# Designing a minibinder against O-acetyl-ADP-ribose deacetylase

A site built largely from loops asks a binder to solve two chemical problems together: covering nonpolar side chains and finding hydrogen-bond partners for the backbone beside them. This site on O-acetyl-ADP-ribose deacetylase (Regulator of RNase III) has both features, with aromatic rings, a run of glycines and several charged residues.

Target sequence: MVDVTVTPEPVTELPDNTIFVFGSNKAGFHGGGAARYAHQHFGAEWGVGDGATGRCYAIDTMSGWEEMRAAVERFLAYAAEHPDLTFWVSRLGTGIAGYPVTEVASLFTHHGDNVVLPASFQTH

Starting minibinder, 67 residues: SSKELIKAVLKAMKANDPERTLKLFDPATRQQLEDMAAFAKREVKKNPKNQYLLALAQIAMERLAEQ

Every complex described here is a model, and every binding outcome is predicted from such models rather than measured.

In the starting design, binder helix 4 runs along target N25, F29 and the glycine loop G31 to G33, and reaches target M62 and I96. Binder helix 1 also meets F29, while helix 2 covers target W46 and forms a salt bridge with target R36. Mutations always refer to the binder. Each variant is made from, and compared with, the best design so far, called the parent.

## Helix 4, the glycine loop and target F29

Y52R/Q58L/R63Y is expected to be a much weaker binder than the starting design. In the parent, Y52 rests on target F29, Q58 hydrogen-bonds to target N25, and R63 bonds to the backbone of target G31. Leucine cannot replace the glutamine's hydrogen bond, which may contribute, but the variant has no reliable modeled placement in which to check this.

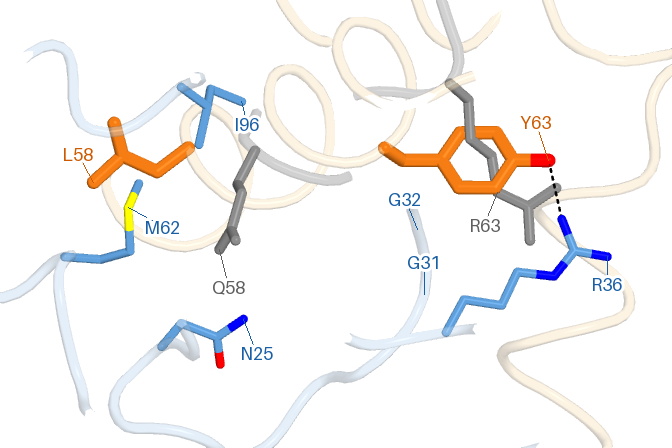
Q58L and R63Y near target N25, G31, R36 and M62, with old side chains gray, new ones orange and target residues blue. The close-ups each come from a single predicted structure, whose polar contacts are dashed; a bond that most other predictions lack is treated as absent in the text.

The calculation strongly disfavors L22R/R63Y/E66L. Besides replacing R63, this variant puts a charge where L22 covers target W46. It also removes the E66 carboxylate, which pairs with target R36 and the backbone of target G33. No dependable complex emerges, so mismatched polarity at these positions is only a plausible explanation.

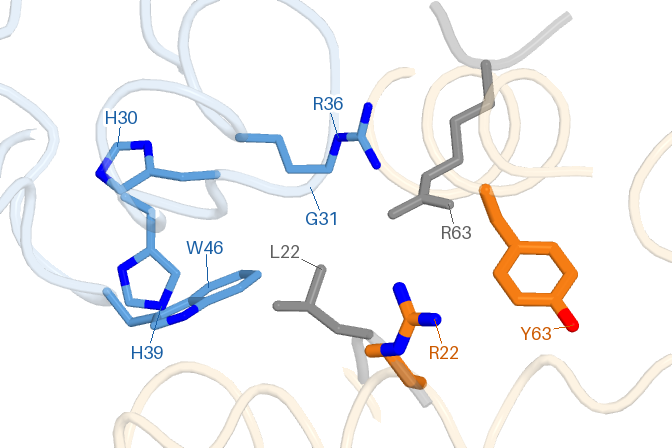
L22R and R63Y beside target G31, R36, H39 and W46.

L54P/E66M is expected to bind more weakly than the parent. Binder M66 gives up the glutamate's bonds to target G33 and R36 and finds no lasting partner. P54, like the leucine before it, only grazes target M62, but proline lacks a backbone NH and may distort helix 4. Either mutation could account for the decline.

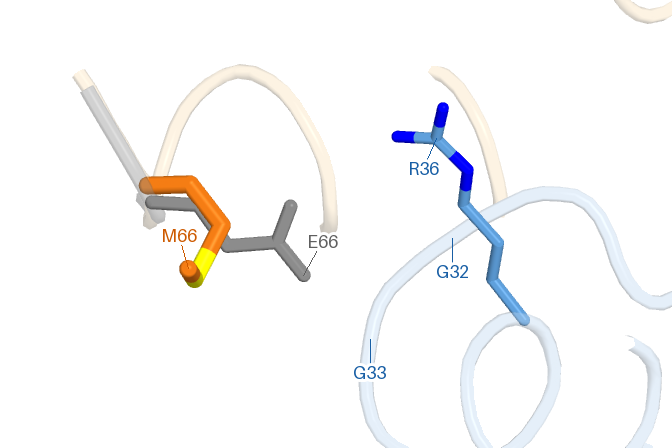
E66M with target G32, G33 and R36.

On its own, M13Q is disfavored by the calculation. Both methionine and glutamine lie against target F29, so no lost contact explains the result. The likely difference is chemical: a nonpolar thioether suits a phenyl ring better than an amide, which must shed water to sit there.

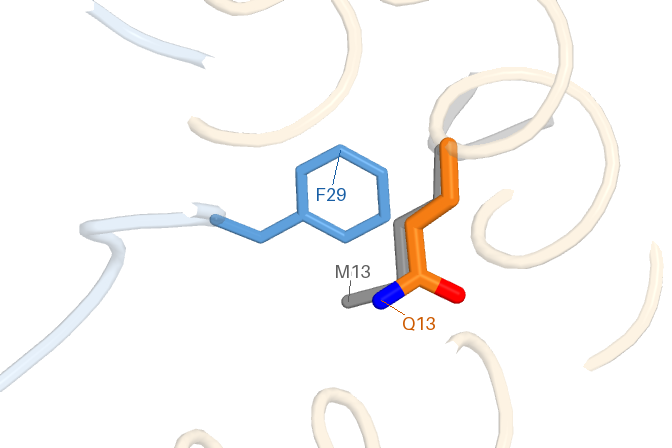
M13Q next to target F29.

Q51M/Y52E/R63Q is predicted to be a much weaker binder. M51 extends its contact from target K26 to A27, but E52 hardly reaches target F29, which the tyrosine covered. Q63 keeps the hydrogen bond to target G31 while leaving target R36, and binder E66 loses its salt bridge to that arginine. Uncovering F29 and loosening the hold on R36 are both credible causes.

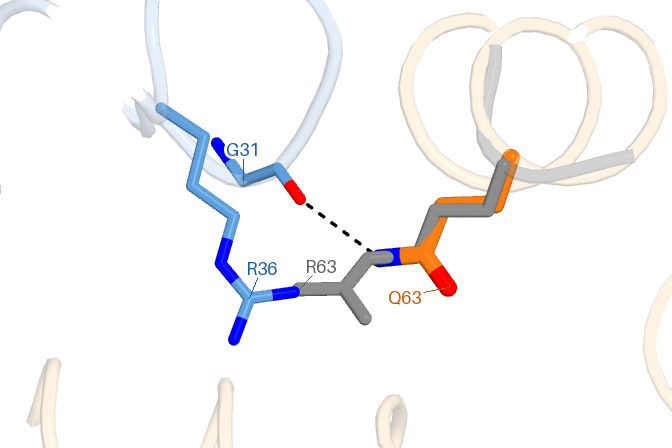
R63Q alongside target G31 and R36.

## Target W46 and N25

P18K is favored by the calculation and becomes the parent. Proline at this helix 2 position contacts only target W46. Lysine keeps that contact and also lies against target H39 and hydrogen-bonds to it, so its long stem and polar tip probably serve different neighbors. Helix 4 adjusts too: A55 meets target N25 and Q58 bonds to the N25 backbone, while Q51 leaves target K26.

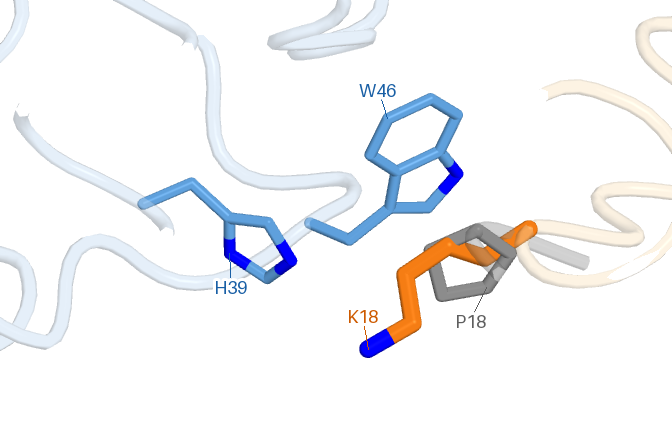
P18K with target H39 and W46.

M13W/Q58F/E62T is expected to bind far more weakly than this new parent. Phenylalanine cannot reproduce the hydrogen bonds from Q58 to target N25, tryptophan adds bulk where M13 meets target F29, and threonine shortens the side chain lying along target G32 and G33. The modeling cannot place this binder with confidence, and the effects cannot be separated.

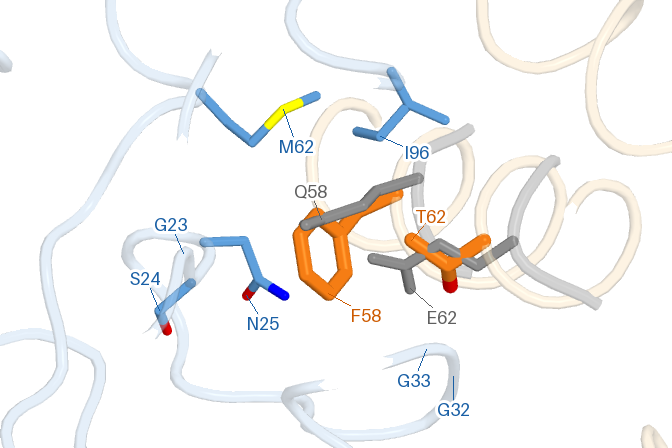
Q58F and E62T among target N25, G32, G33, M62 and I96.

L22A/A55T/E66K is also heavily disfavored. Alanine offers target W46 less surface than leucine, threonine adds a branch where A55 fits against target N25 and F29, and lysine reverses the charge that paired with target R36. Each is a possible liability, judged from the parent alone, because the variant's bound arrangement is uncertain.

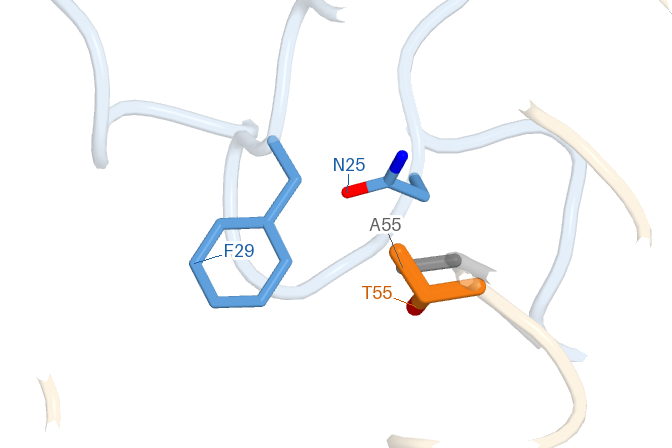
A55T beside target N25 and F29.

T21I/P27S is expected to be a stronger binder, and both mutations are carried forward. Where T21 touches only target W46, I21 spans W46 and target F29, placing a hydrocarbon side chain against both rings. Binder position 27 has no persistent target contact before or after. I21 is therefore the likelier contributor, although S27 could act through the binder's fold.

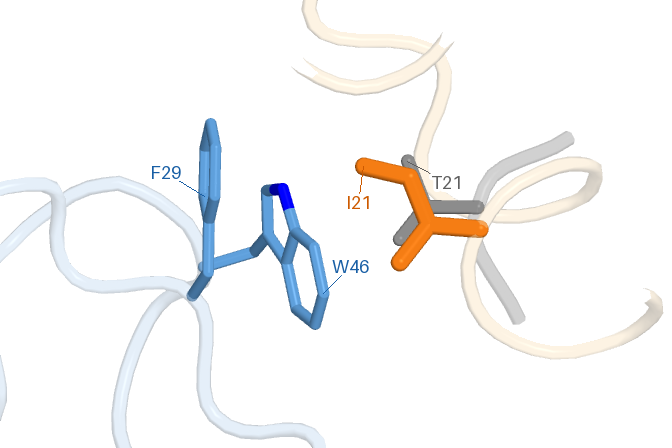
T21I with target F29 and W46.

## Helix 4 and the binder's loops

With E62Y, predicted binding is essentially unchanged, and the parent is retained. Tyrosine lies on target G32, G33 and I96 just as glutamate does. Binder Q51 and Q58 pick up packing against target K26 and N25, respectively, without a net benefit. A negative charge appears dispensable at binder position 62.

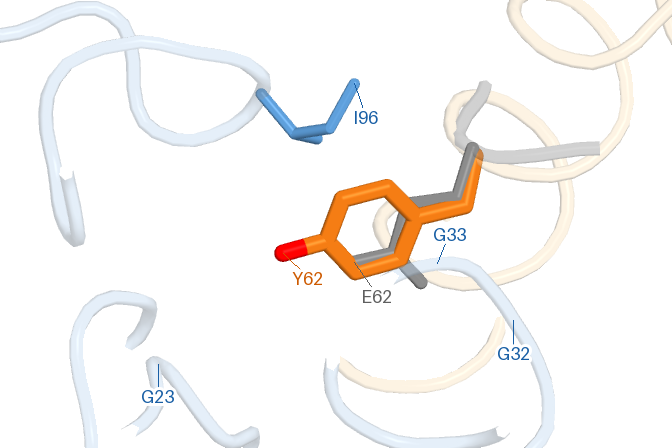
E62Y near target G23, G32, G33 and I96.

The calculation strongly disfavors N16Y/K49R/A55R. Y16 trades a hydrogen bond to target W46 for contact with target F29, and R49 loses the lysine's bond to the backbone of target S63. R55 reaches target A27, but binder Y52 and I59 come off F29, and Q58 loses its bond to the target N25 backbone. This pattern suggests that arginine crowds a space suited to alanine, though the loop mutations may share the cost.

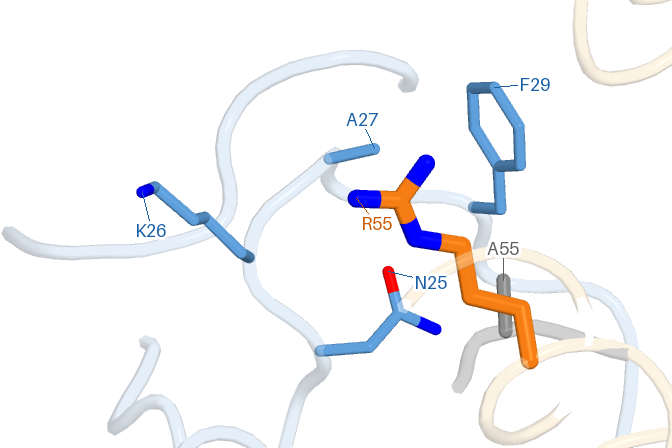
A55R among target N25, K26, A27 and F29.

A much weaker binder is predicted for I59L/R63E. L59 keeps the contact with target G31 but no longer reaches target F29. Glutamate might seem a sensible replacement for R63, which sits close to the like charge of target R36. Yet E63 makes no sustained contact, giving up both the packing on R36 and the bond to the G31 backbone. Those interactions may matter more than the repulsion.

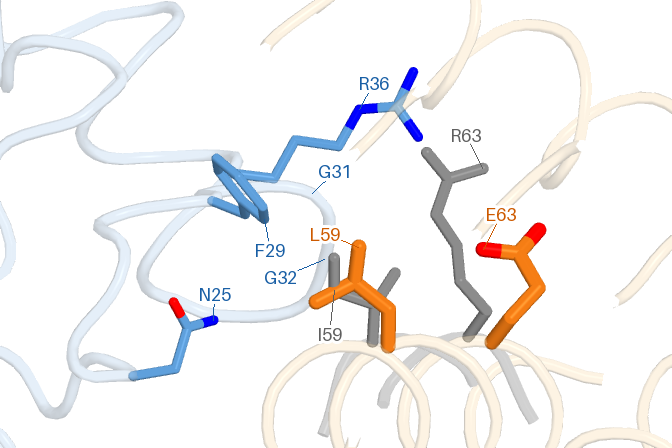
I59L and R63E with target F29, G31 and R36.

L22I/K49Y/E62K is disfavored relative to the parent. I22 still meets target W46, and K62 preserves the glutamate's packing while adding a hydrogen bond to the backbone of target G23. Y49, however, merely brushes target S63, where lysine made a hydrogen bond. That loss may contribute, but with contacts also gained, the interface does not clearly explain the outcome.

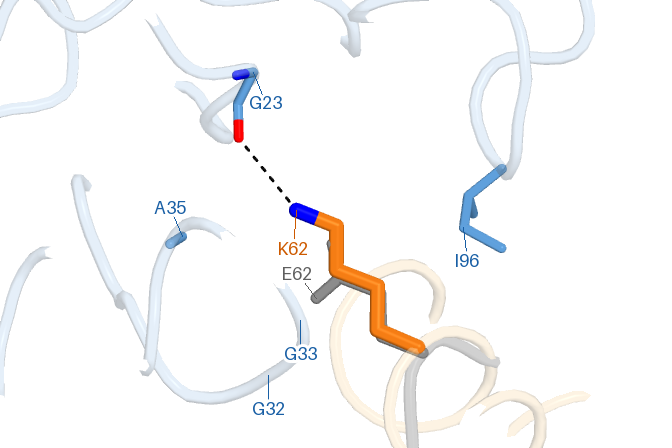
E62K beside target G23, G32, G33 and I96.

Q51K/A57L/E62D is expected to bind more strongly, and all three mutations pass into the parent. K51 lies along target K26 as well as A27. L57 rests on target M62, whereas alanine only skimmed target I96. The shorter D62 stays on target G32 and G33 but leaves I96.

Elsewhere, binder K49 gains a salt bridge to target E67, Q58 bonds to the backbone of target G23, and N16 meets target F29. The helix may be seating better as a whole, and no single mutation can take the credit.

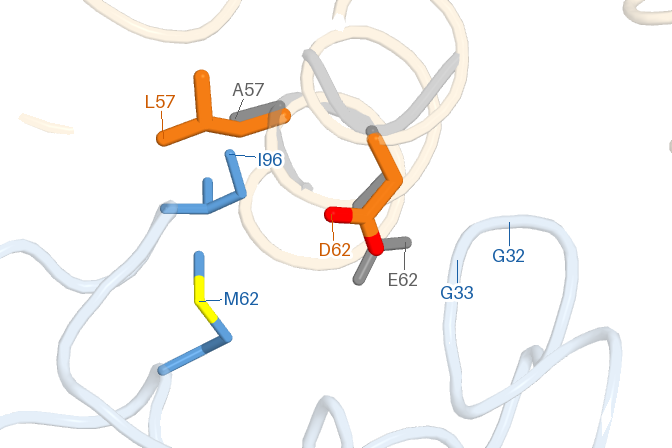
E62D and A57L with target G32, G33, M62 and I96.

## The aromatic patch and target M62

A55T/E66Q is strongly disfavored by the calculation. T55 retains contact with target N25 and F29, while Q66 loses the hydrogen bond to the backbone of target G33. Binder K49, K51 and L57 also separate from target E67, A27 and M62, respectively. Such scattered losses suggest a shifted helix, caused by extra bulk at position 55, a looser anchor at 66, or both.

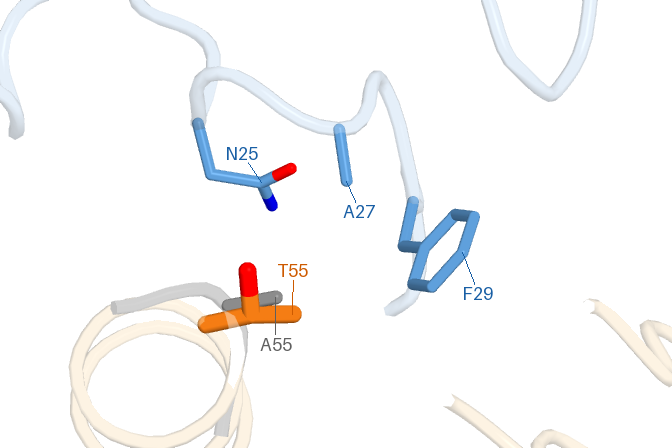
A55T near target N25, A27 and F29.

I21P alone is expected to give a weaker binder. Proline stays on target W46 but falls short of target F29. Nearby, binder N16 loses both its F29 contact and its bond to W46, and K18 loses its bond to target H39. A salt bridge from binder E66 to target R36 does not make up the difference. Proline probably disturbs helix 2 and the preceding loop as well as removing nonpolar surface.

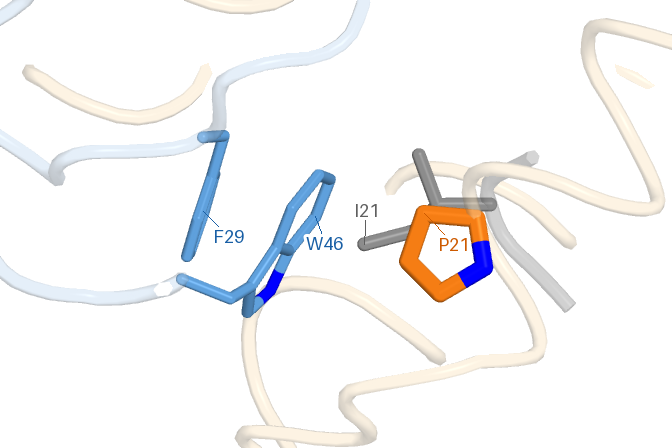
I21P beside target F29 and W46.

For L54Y/Q58Y, the prediction is much weaker binding. Y54 remains on target M62. Y58 keeps the bond to the backbone of target G23 and gains packing on target S24, N25 and A35, but forfeits the glutamine's hydrogen bonds to N25. Binder A55 also leaves N25, and K49 releases target S63 and E67. The added aromatic surface seems a poor exchange for this polar network.

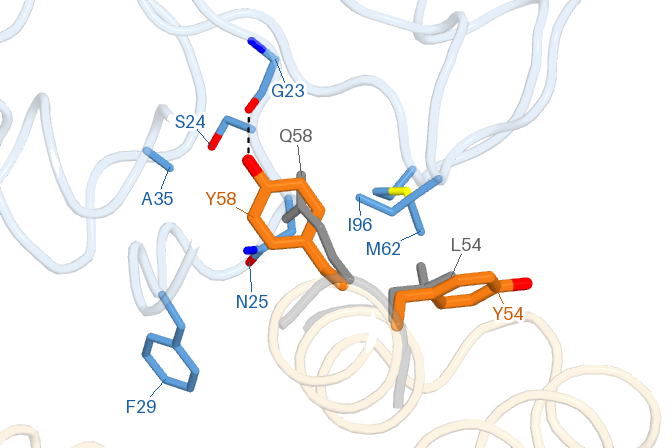
Q58Y and L54Y among target G23, S24, N25, A35 and M62.

The calculation disfavors L22P/K49R/L54F. P22 and F54 keep their respective partners, target W46 and M62, but R49 holds neither of the lysine's links to target S63 and E67. Binder K18 loses its bond to target H39, N16 leaves target F29, and L57 leaves M62. Positive charge alone appears insufficient to keep the contacts at position 49, and proline may again unsettle helix 2.

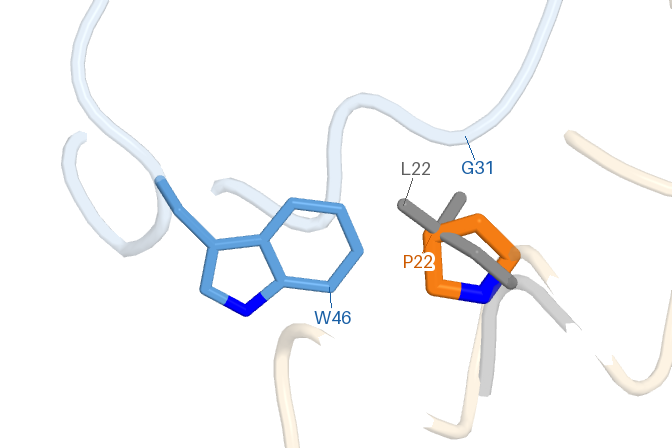
L22P with target G31 and W46.

K51Q/I59K is expected to be a far weaker binder. In the parent, K51 contacts target K26 and A27, and I59 sits against target F29 and G31. The variant yields no trustworthy bound geometry. Since earlier parents carry Q51 and still form a defined interface, suspicion falls mainly on the charge introduced into the nonpolar contact at position 59.

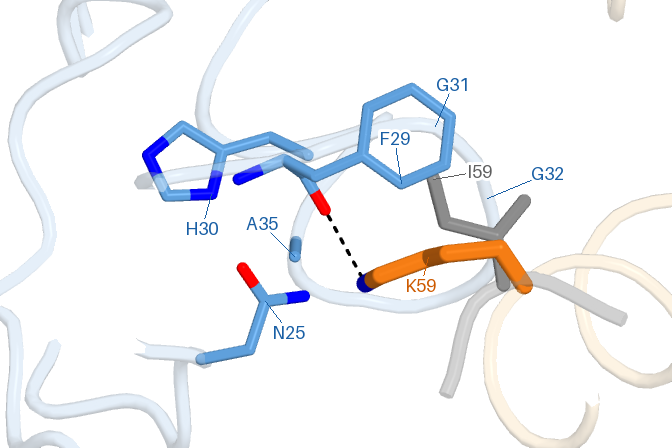
I59K near target N25, F29, G31 and G32.

## The whole interface

The best design carries P18K/T21I/P27S/Q51K/A57L/E62D. It is expected to be a much stronger binder than the starting design, and its interface is modeled with confidence.

Final sequence: SSKELIKAVLKAMKANDKERILKLFDSATRQQLEDMAAFAKREVKKNPKNKYLLALLQIAMDRLAEQ

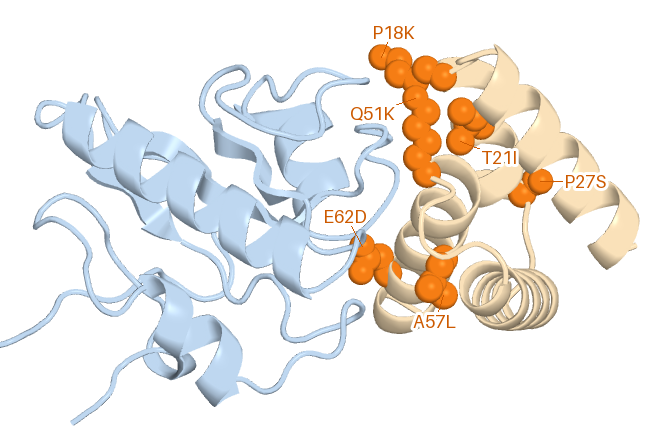
The whole final complex, with the target pale blue, the binder pale orange and side chains that differ from the start as orange spheres.

The predictions favor nonpolar cover over target F29 and W46, supplied by binder M13, I21, L22, Y52 and I59. Single mutations support methionine over glutamine at 13 and isoleucine over proline at 21. They also support lysine over proline at 18, where a long side chain can rest on W46 and hydrogen-bond to target H39.

Along the target's loops, the favored pattern is a small A55 beside target N25, with Q58 hydrogen-bonding to target G23 and N25, R63 to target G31, and E66 to target G33. Around these, binder L54 and L57 cover target M62, K51 lies on target K26 and A27, and K49 engages target S63 and E67. These preferences come from combined mutations and are less certain individually. Binder position 62 looks tolerant, accepting glutamate, tyrosine or aspartate. The contacts of binder D26 with target R36 and binder M61 with target I96 remain untested.

The calculations argue against proline at binder positions 21, 22 and 54, added bulk at 55, leucine or aromatic rings at 58, and charge at 22, 52 or 59. They also disfavor every variant that replaces K49, R63 or E66, so the safer prediction is to keep these side chains and their hydrogen bonds to the target's backbone.